# Mutating a minibinder against Spore-associated protein A

Target, Spore-associated protein A: MKLSRRTAATATALAALSLAGTAVATAPASAAAEPGAYNGACGTGYRVQNVLPVKSSQTTDIGMLYVTYSRTDHKHCAVLVRTKPGTRLFMEVTLDTAPTSGAPAKDYGSFKEYAGPVYVDSVTANDPCLQWSGSIDIYYNSEIGYCP

Starting minibinder: NEEEELFKIVFGPGANLKELIEELLKEGREIKREFKEEGIDDEEELENEIRDEILEVVFKLVDKLPRRVDKKKLYKFLRILLKEIAKELKKDQ

Here is the predicted structure of the unmutated complex.
């Protein structure tokens, strides 16, 4: 059996925020991000545009799917972050054009913290929509956006 | 039946559900033997490990398909499949 593990880059987004506001104070080591918050896994310059919860019940979020965008790379990126990291659970995150124009970007496996990042080129004004999905165990959600 | 209908929708009419179930049962029994050999006596951990393996096998098969799958149909199928496999593996007790 192989173990798949994604350690979150959880401090990256919060570290960037704390650096913007101080005059040369040594930045404290950034506190761990709150569980389920965007963890920065898409990389520098990717900013969250959409959030989609994955729910195990009407009132219980078990993960948050983030769709991000980079003006520099002209790409969308998705990550699926567990609200309570812990024992491995099977997860999938996908990001694709709608209708599909190529192979979908996806990542799946048994993860403790998050699935992704996955990337697609940004859609243009004449391109189809963007669609994304995330699952944790048998619970899933999906959404379509950026439709002309 | 509903399981077979969903399976054919997801994997196509030429795919063999009986063979998939037999393969998954084989994998589940192997995991049970490994837990016994390691002396692991946690039934919840065993059930979770078997569940994760089943999902990984199915998603690898989905990944090889030349088309996108209907996610709603896939997860309906998975719920039925996981219950069936769990039931069959308990008969080995």
């Amino acid at each position: 059996m192989k173990l798949s593990r994604r350690t979150a880059a959880t401090a990256t987004a919060l570290a960037a925020l704390s650096l913007a506001g101080t005059a040369v104070a040594t930045a404290p080591a950034s506190a761990a991000a709150e569980p389920g918050a965007y963890n920065g896994a898409c990389g520098t310059g990717y900013r969250v545009q959409n959030v989609l919860p994955v729910k195990s019940s009407q009132t219980t979020d078990i993960g948050m799917l983030y769709v991000t965008y980079s003006r520099t790379d002209h790409k969308h990126c998705a990550v699926l972050v567990r609200t309570k990291p812990g024992t491995r659970l099977f997860m999938e995150v996908t990001l694709d054009t709608a209708p599909t124009s190529g192979a979908p970007a996806k990542d799946y496996g048994s993860f403790k913290e998050y699935a992704g990042p996955v990337y697609v080129d940004s859609v243009t004004a004449n391109d189809p929509c963007l669609q994304w999905s995330g699952s944790i165990d048998i619970y899933y959600n999906s959404e379509i956006g950026y439709c002309p | 039946n509903e399981e077979e209908e969903l399976f054919k929708i997801v994997f196509g009419p030429g795919a063999n559900l009986k063979e998939l179930i037999e393969e998954l049962l084989k994998e589940g029994r192997e995991i049970k033997r490994e837990f016994k050999e390691e002396g692991i006596d946690d039934e919840e951990e065993l059930e979770n490990e078997i569940r994760d393996e089943i999902l990984e096998v199915v998603f690898k098969l989905v990944d090889k398909l030349p088309r996108r799958v209907d996610k709603k149909k896939l997860y309906k199928f998975l719920r039925i499949l996981l219950k069936e496999i769990a039931k069959e593996l308990k008969k080995d007790q």

Every structure and outcome described here was computed, and none was measured.

## Variant 1: F59S

Serine replaced Phe59, which projected from the binder's third helix onto target Phe90, Glu92 and Tyr108. The variant underperformed the starting design in silico by a wide margin, leaving that design as the incumbent. No reliable bound arrangement emerged, probably because serine could not fill the space vacated by the ring.

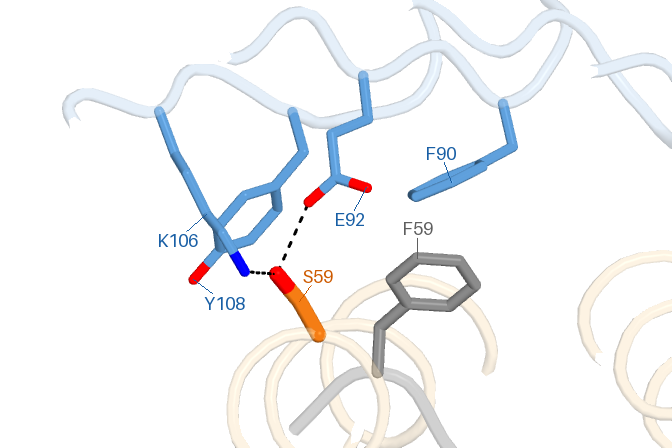
F59S, with the old side chain in gray, the new one in orange, and target Phe90, Glu92, Lys106 and Tyr108 in blue. These views use one predicted model apiece and draw its polar contacts as dashes; a bond that most other predictions lack is treated as absent in the text.

## Variant 2: K60H

Binder Lys60, in helix 3, lay against target Tyr108 and near the like charge of target Lys2. With histidine in its place, the design was less likely to bind, by the model. His60 only grazed Tyr108, suggesting that the lost packing outweighed any relief from repulsion.

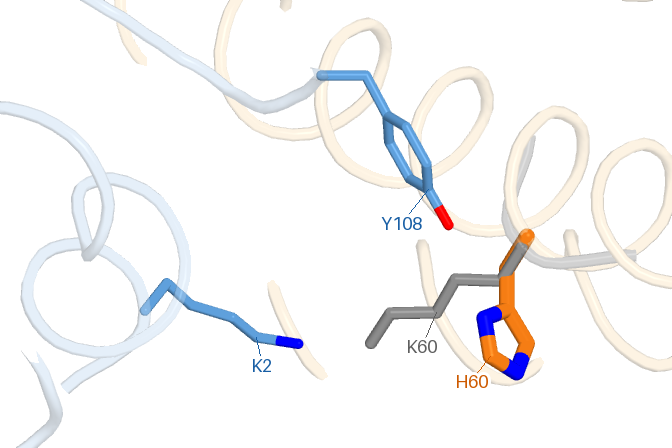
K60H beside target Lys2 and Tyr108.

## Variant 3: D52E

This mutation lengthened binder Asp52, a helix 3 residue hydrogen-bonded to target Ser110, by a methylene group. In silico, the variant greatly underperformed the incumbent. Glu52 rested against target Arg88 and made no bond to Ser110. Since the charge was unchanged, the extra reach was the likely problem.

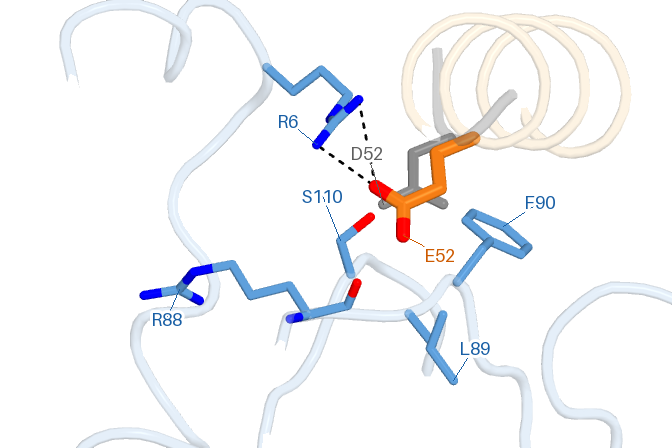
D52E among target Arg6, Arg88, Leu89, Phe90 and Ser110.

## Variant 4: F59V

Valine took the place of binder Phe59 and its contacts with target Phe90, Glu92 and Tyr108. The model rated the result far less likely to bind. Val59 reached only Phe90, and the binder shifted on the target. A short, branched hydrophobic group apparently could not span this surface.

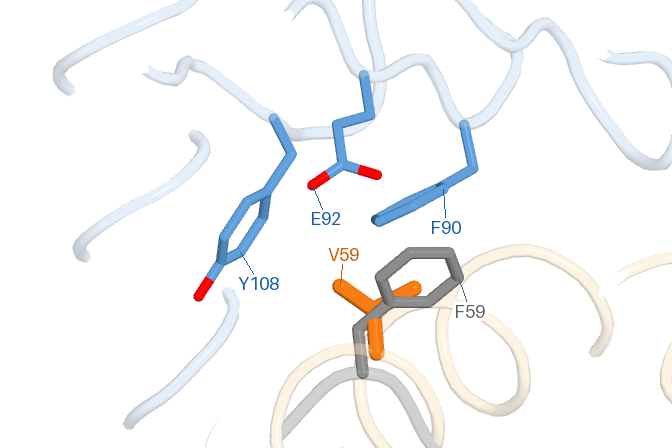
F59V near target Phe90, Glu92 and Tyr108, with the old binder overlaid on the new pose.

## Variant 5: N48Q

Binder Asn48, in helix 3, just brushed target Thr87, Arg88 and Leu89 before its mutation to glutamine. The variant outperformed the starting design in silico and became the incumbent, so later variants carried N48Q. Gln48 settled against Leu89; its added length probably closed a gap while preserving a neutral amide.

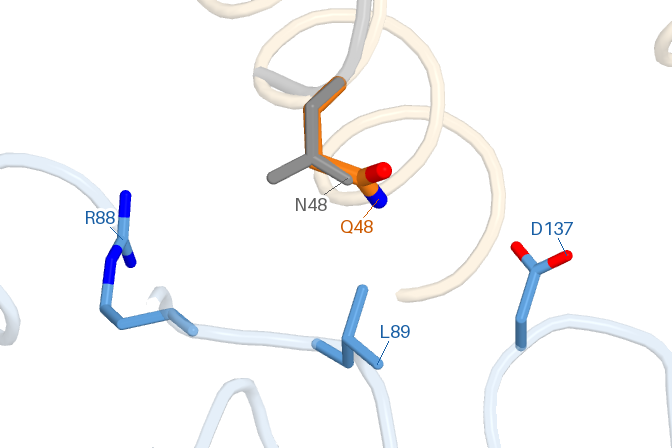
N48Q near target Arg88, Leu89 and Asp137, with the old binder overlaid on the new pose.

## Variant 6: L55I

Leu55, in binder helix 3, sat against target Phe90 and Asp137 and was exchanged for its isomer, isoleucine. By the model, binding became far less likely. Ile55 kept the same partners and binder Arg51 gained packing against Asp137, but binder Asp52 lost its hydrogen bond to target Ser110. Branching nearer the backbone may have disturbed how the helix was seated.

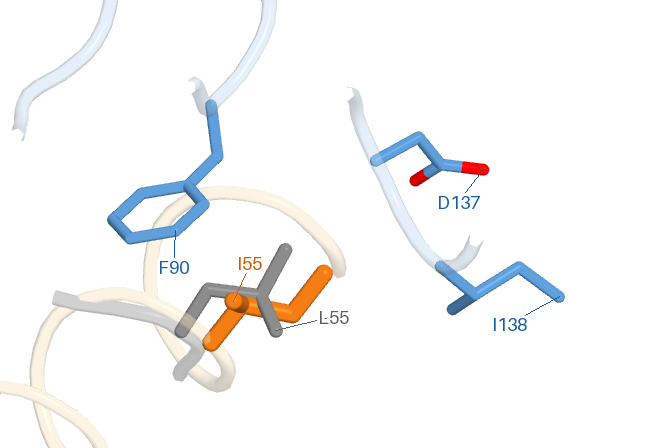
L55I with target Phe90, Asp137 and Ile138.

## Variant 7: F59W

The ring of binder Phe59, lying on target Phe90, Glu92 and Tyr108, was enlarged to tryptophan's indole. This design underperformed the incumbent heavily in silico. Trp59 retained those neighbors, and binder Asp52 gained packing against target Ser110, so the contacts did not explain the decline. The bulkier ring may have fitted less well.

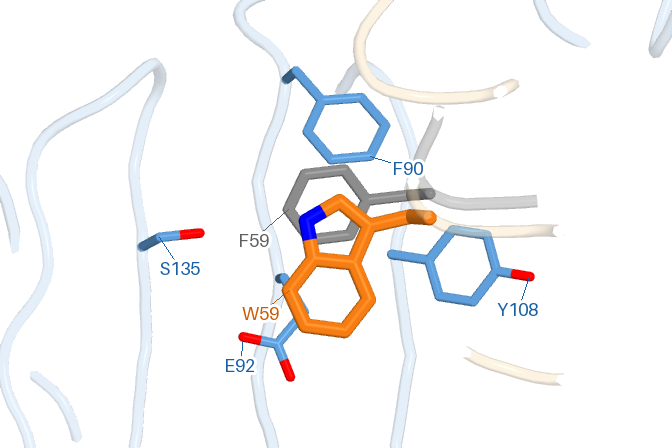
F59W alongside target Phe90, Glu92, Tyr108 and Ser135.

## Variant 8: V57A

Binder Val57, a helix 3 residue without lasting target contact, was trimmed to alanine. The variant roughly matched the incumbent in silico and was not retained. Ala57 likewise found no steady partner, consistent with a position contributing little to the interface.

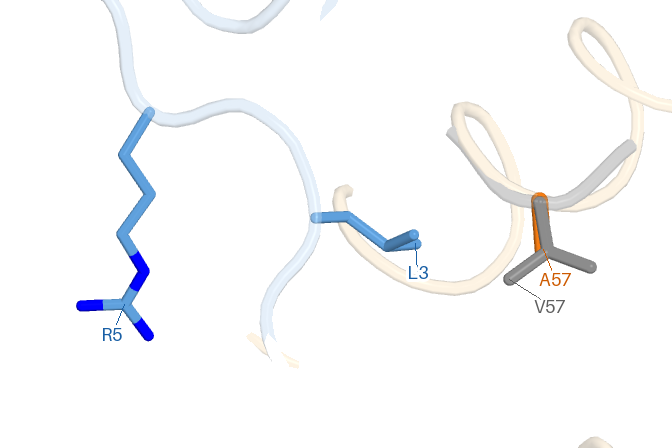
V57A with target Leu3 and Arg5.

## Variant 9: L55K

Lysine was substituted for binder Leu55, which touched target Phe90 and Asp137. The design was far less likely to bind, according to the model, which could not place it on the target with confidence. Any attraction to Asp137 apparently failed to compensate for losing leucine's nonpolar fit against Phe90.

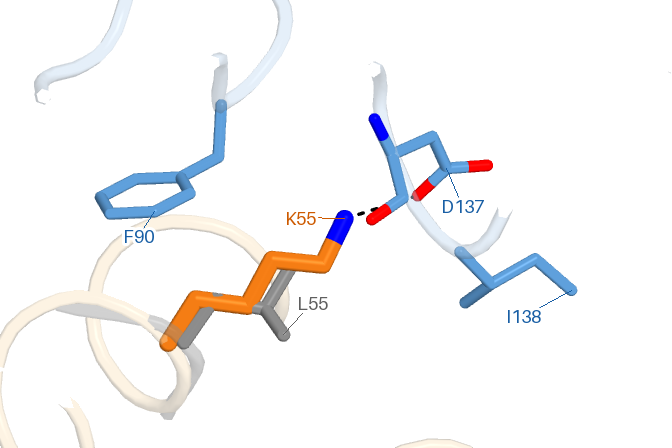
L55K and target Phe90, Asp137 and Ile138.

## Variant 10: F59Y

Mutation to tyrosine added a hydroxyl to binder Phe59, the ring contacting target Phe90, Glu92 and Tyr108. In silico, the variant underperformed by a large margin. Tyr59 preserved that packing and added a hydrogen bond to target Ser135, so the contacts alone offered no explanation. Stripping water from the hydroxyl may have cost more than the bond returned.

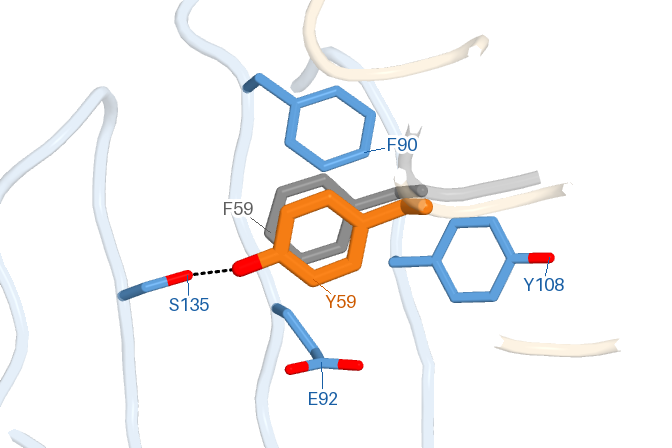
F59Y among target Phe90, Glu92, Tyr108 and Ser135.

## Variant 11: E27Y

In binder helix 2, Glu27 had no persistent target contact and was changed to tyrosine. The model found the variant about as likely to bind as the incumbent, which stayed. Tyr27 leaned on target Leu3, and binder Glu34 formed a salt bridge with target Arg5. These contacts near the target's amino terminus seemed to add little.

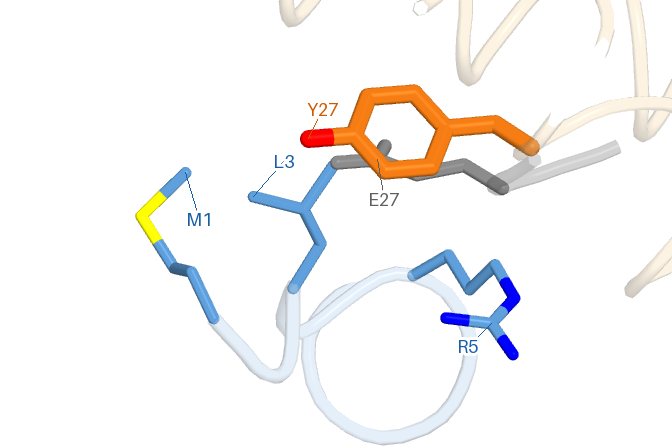
E27Y near target Met1, Leu3 and Arg5.

## Variant 12: E30R

Arginine reversed the charge of binder Glu30, a helix 2 residue salt-bridged to target Lys2. Performance in silico was essentially unchanged, and the mutation was left behind. The bridge gave way to a close approach between Arg30 and the similarly charged target Arg5, suggesting that charge pairing here mattered little.

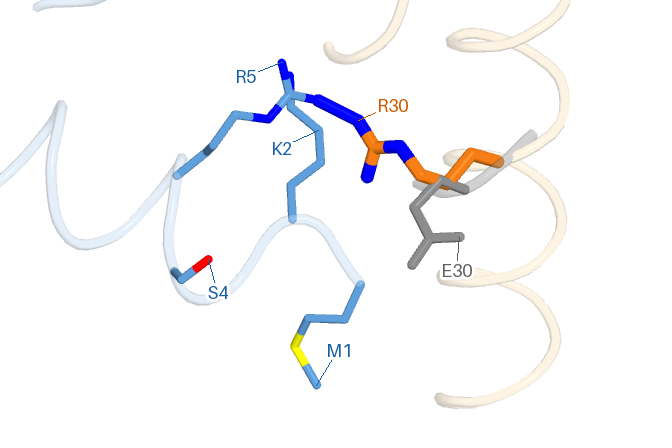
E30R beside target Met1, Lys2, Ser4 and Arg5.

## Variant 13: D52N

In the incumbent, binder Asp52 hydrogen-bonded to target Ser110 and the backbone of target Phe90. It was replaced by asparagine, similar in size but neutral. The variant far outperformed the incumbent in silico and succeeded it.

Asn52 hydrogen-bonded to the target backbone at Arg88 and Phe90 and nestled against target Leu89 and Ser110, while binder Glu56 gained a hydrogen bond to Ser110. Unlike a carboxylate, an amide can both donate and accept hydrogen bonds, which probably suited this stretch of backbone.

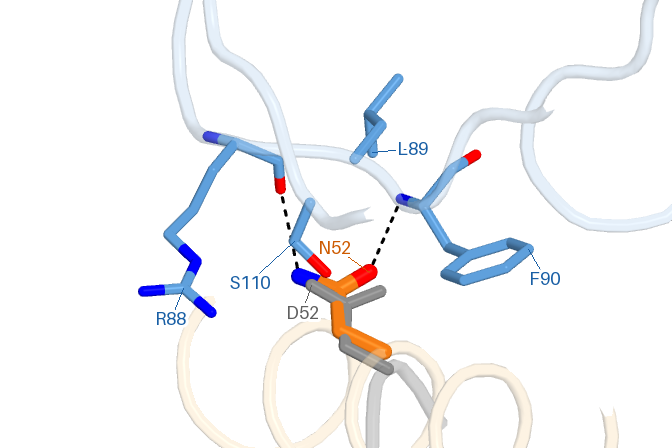
D52N with target Arg88, Leu89, Phe90 and Ser110.

## Variant 14: D41T

On the N48Q/D52N background, threonine replaced Asp41, a binder loop residue lacking stable target contact. Binding was about equally likely by the model, and the incumbent stood. Thr41 did not engage the target either, which probably explained the indifference.

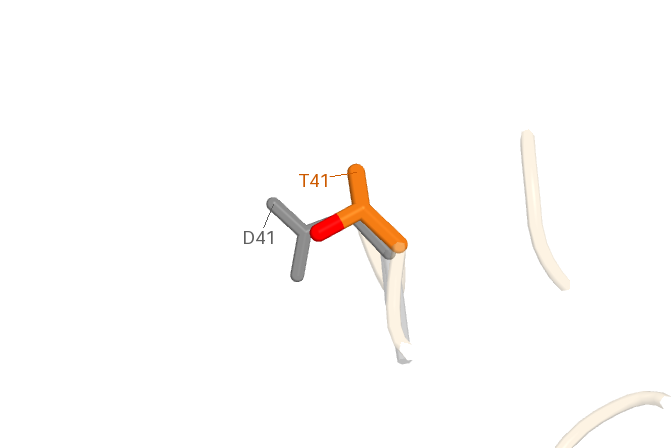
D41T, with the old binder overlaid on the new pose and no target residue near enough to draw.

## Variant 15: E23D

Glu23, in binder helix 2 and without a regular target partner, was shortened to aspartate. The variant performed on a par with the incumbent in silico and was not adopted. Although the binder's placement shifted, Asp23 stayed off the interface, so length here appeared unimportant.

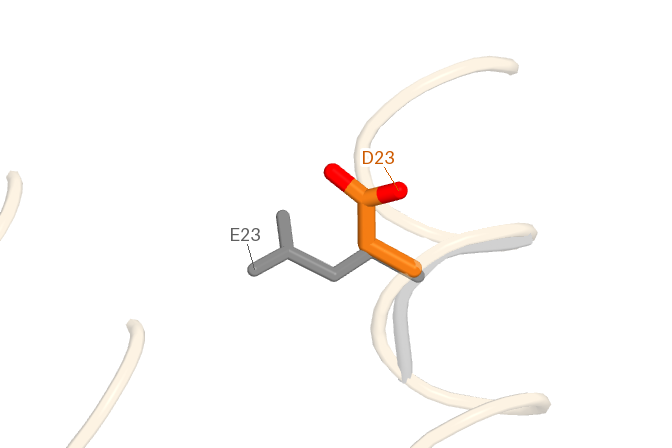
E23D, with no target residue close enough to show.

## The N48Q/D52N design

The best design overall carried N48Q/D52N. By the model, it was far more likely to bind than the starting minibinder, and its interface was predicted with confidence.

Final sequence: NEEEELFKIVFGPGANLKELIEELLKEGREIKREFKEEGIDDEEELEQEIRNEILEVVFKLVDKLPRRVDKKKLYKFLRILLKEIAKELKKDQ

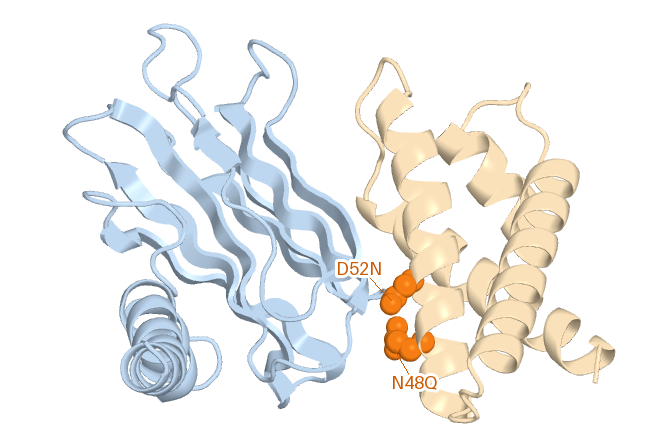
The whole final complex, with the target in pale blue, the binder in pale orange and the mutated side chains as orange spheres.

## What the predictions favored

Binder helix 3 carried most of the modelled interface. Around target Phe90, the predictions favored leucine at binder position 55 and phenylalanine at 59. They preferred neutral amides nearby: glutamine at 48 to reach target Leu89, and asparagine at 52 to pair with the target backbone. Lysine at 60, against target Tyr108, fared better than histidine.

Other contacts were never tested by mutation. Binder Glu49, Arg51, Asp63 and Lys71 formed salt bridges with target Arg88, Asp137, Lys106 and Glu92, respectively, and binder Glu56 bonded to target Ser110. From helix 4, binder Tyr75 lay across target Ser135, Ile138 and Tyr140, and binder Arg79 touched Ile138.

Mutations at binder positions 23, 27, 30, 41 and 57 made little difference. The predictions argued against shrinking, enlarging or hydroxylating binder Phe59, against isoleucine or lysine at 55, and against the longer acid at 52. At these central positions they favored a close match of shape and polarity, which chemical resemblance or an added contact did not guarantee.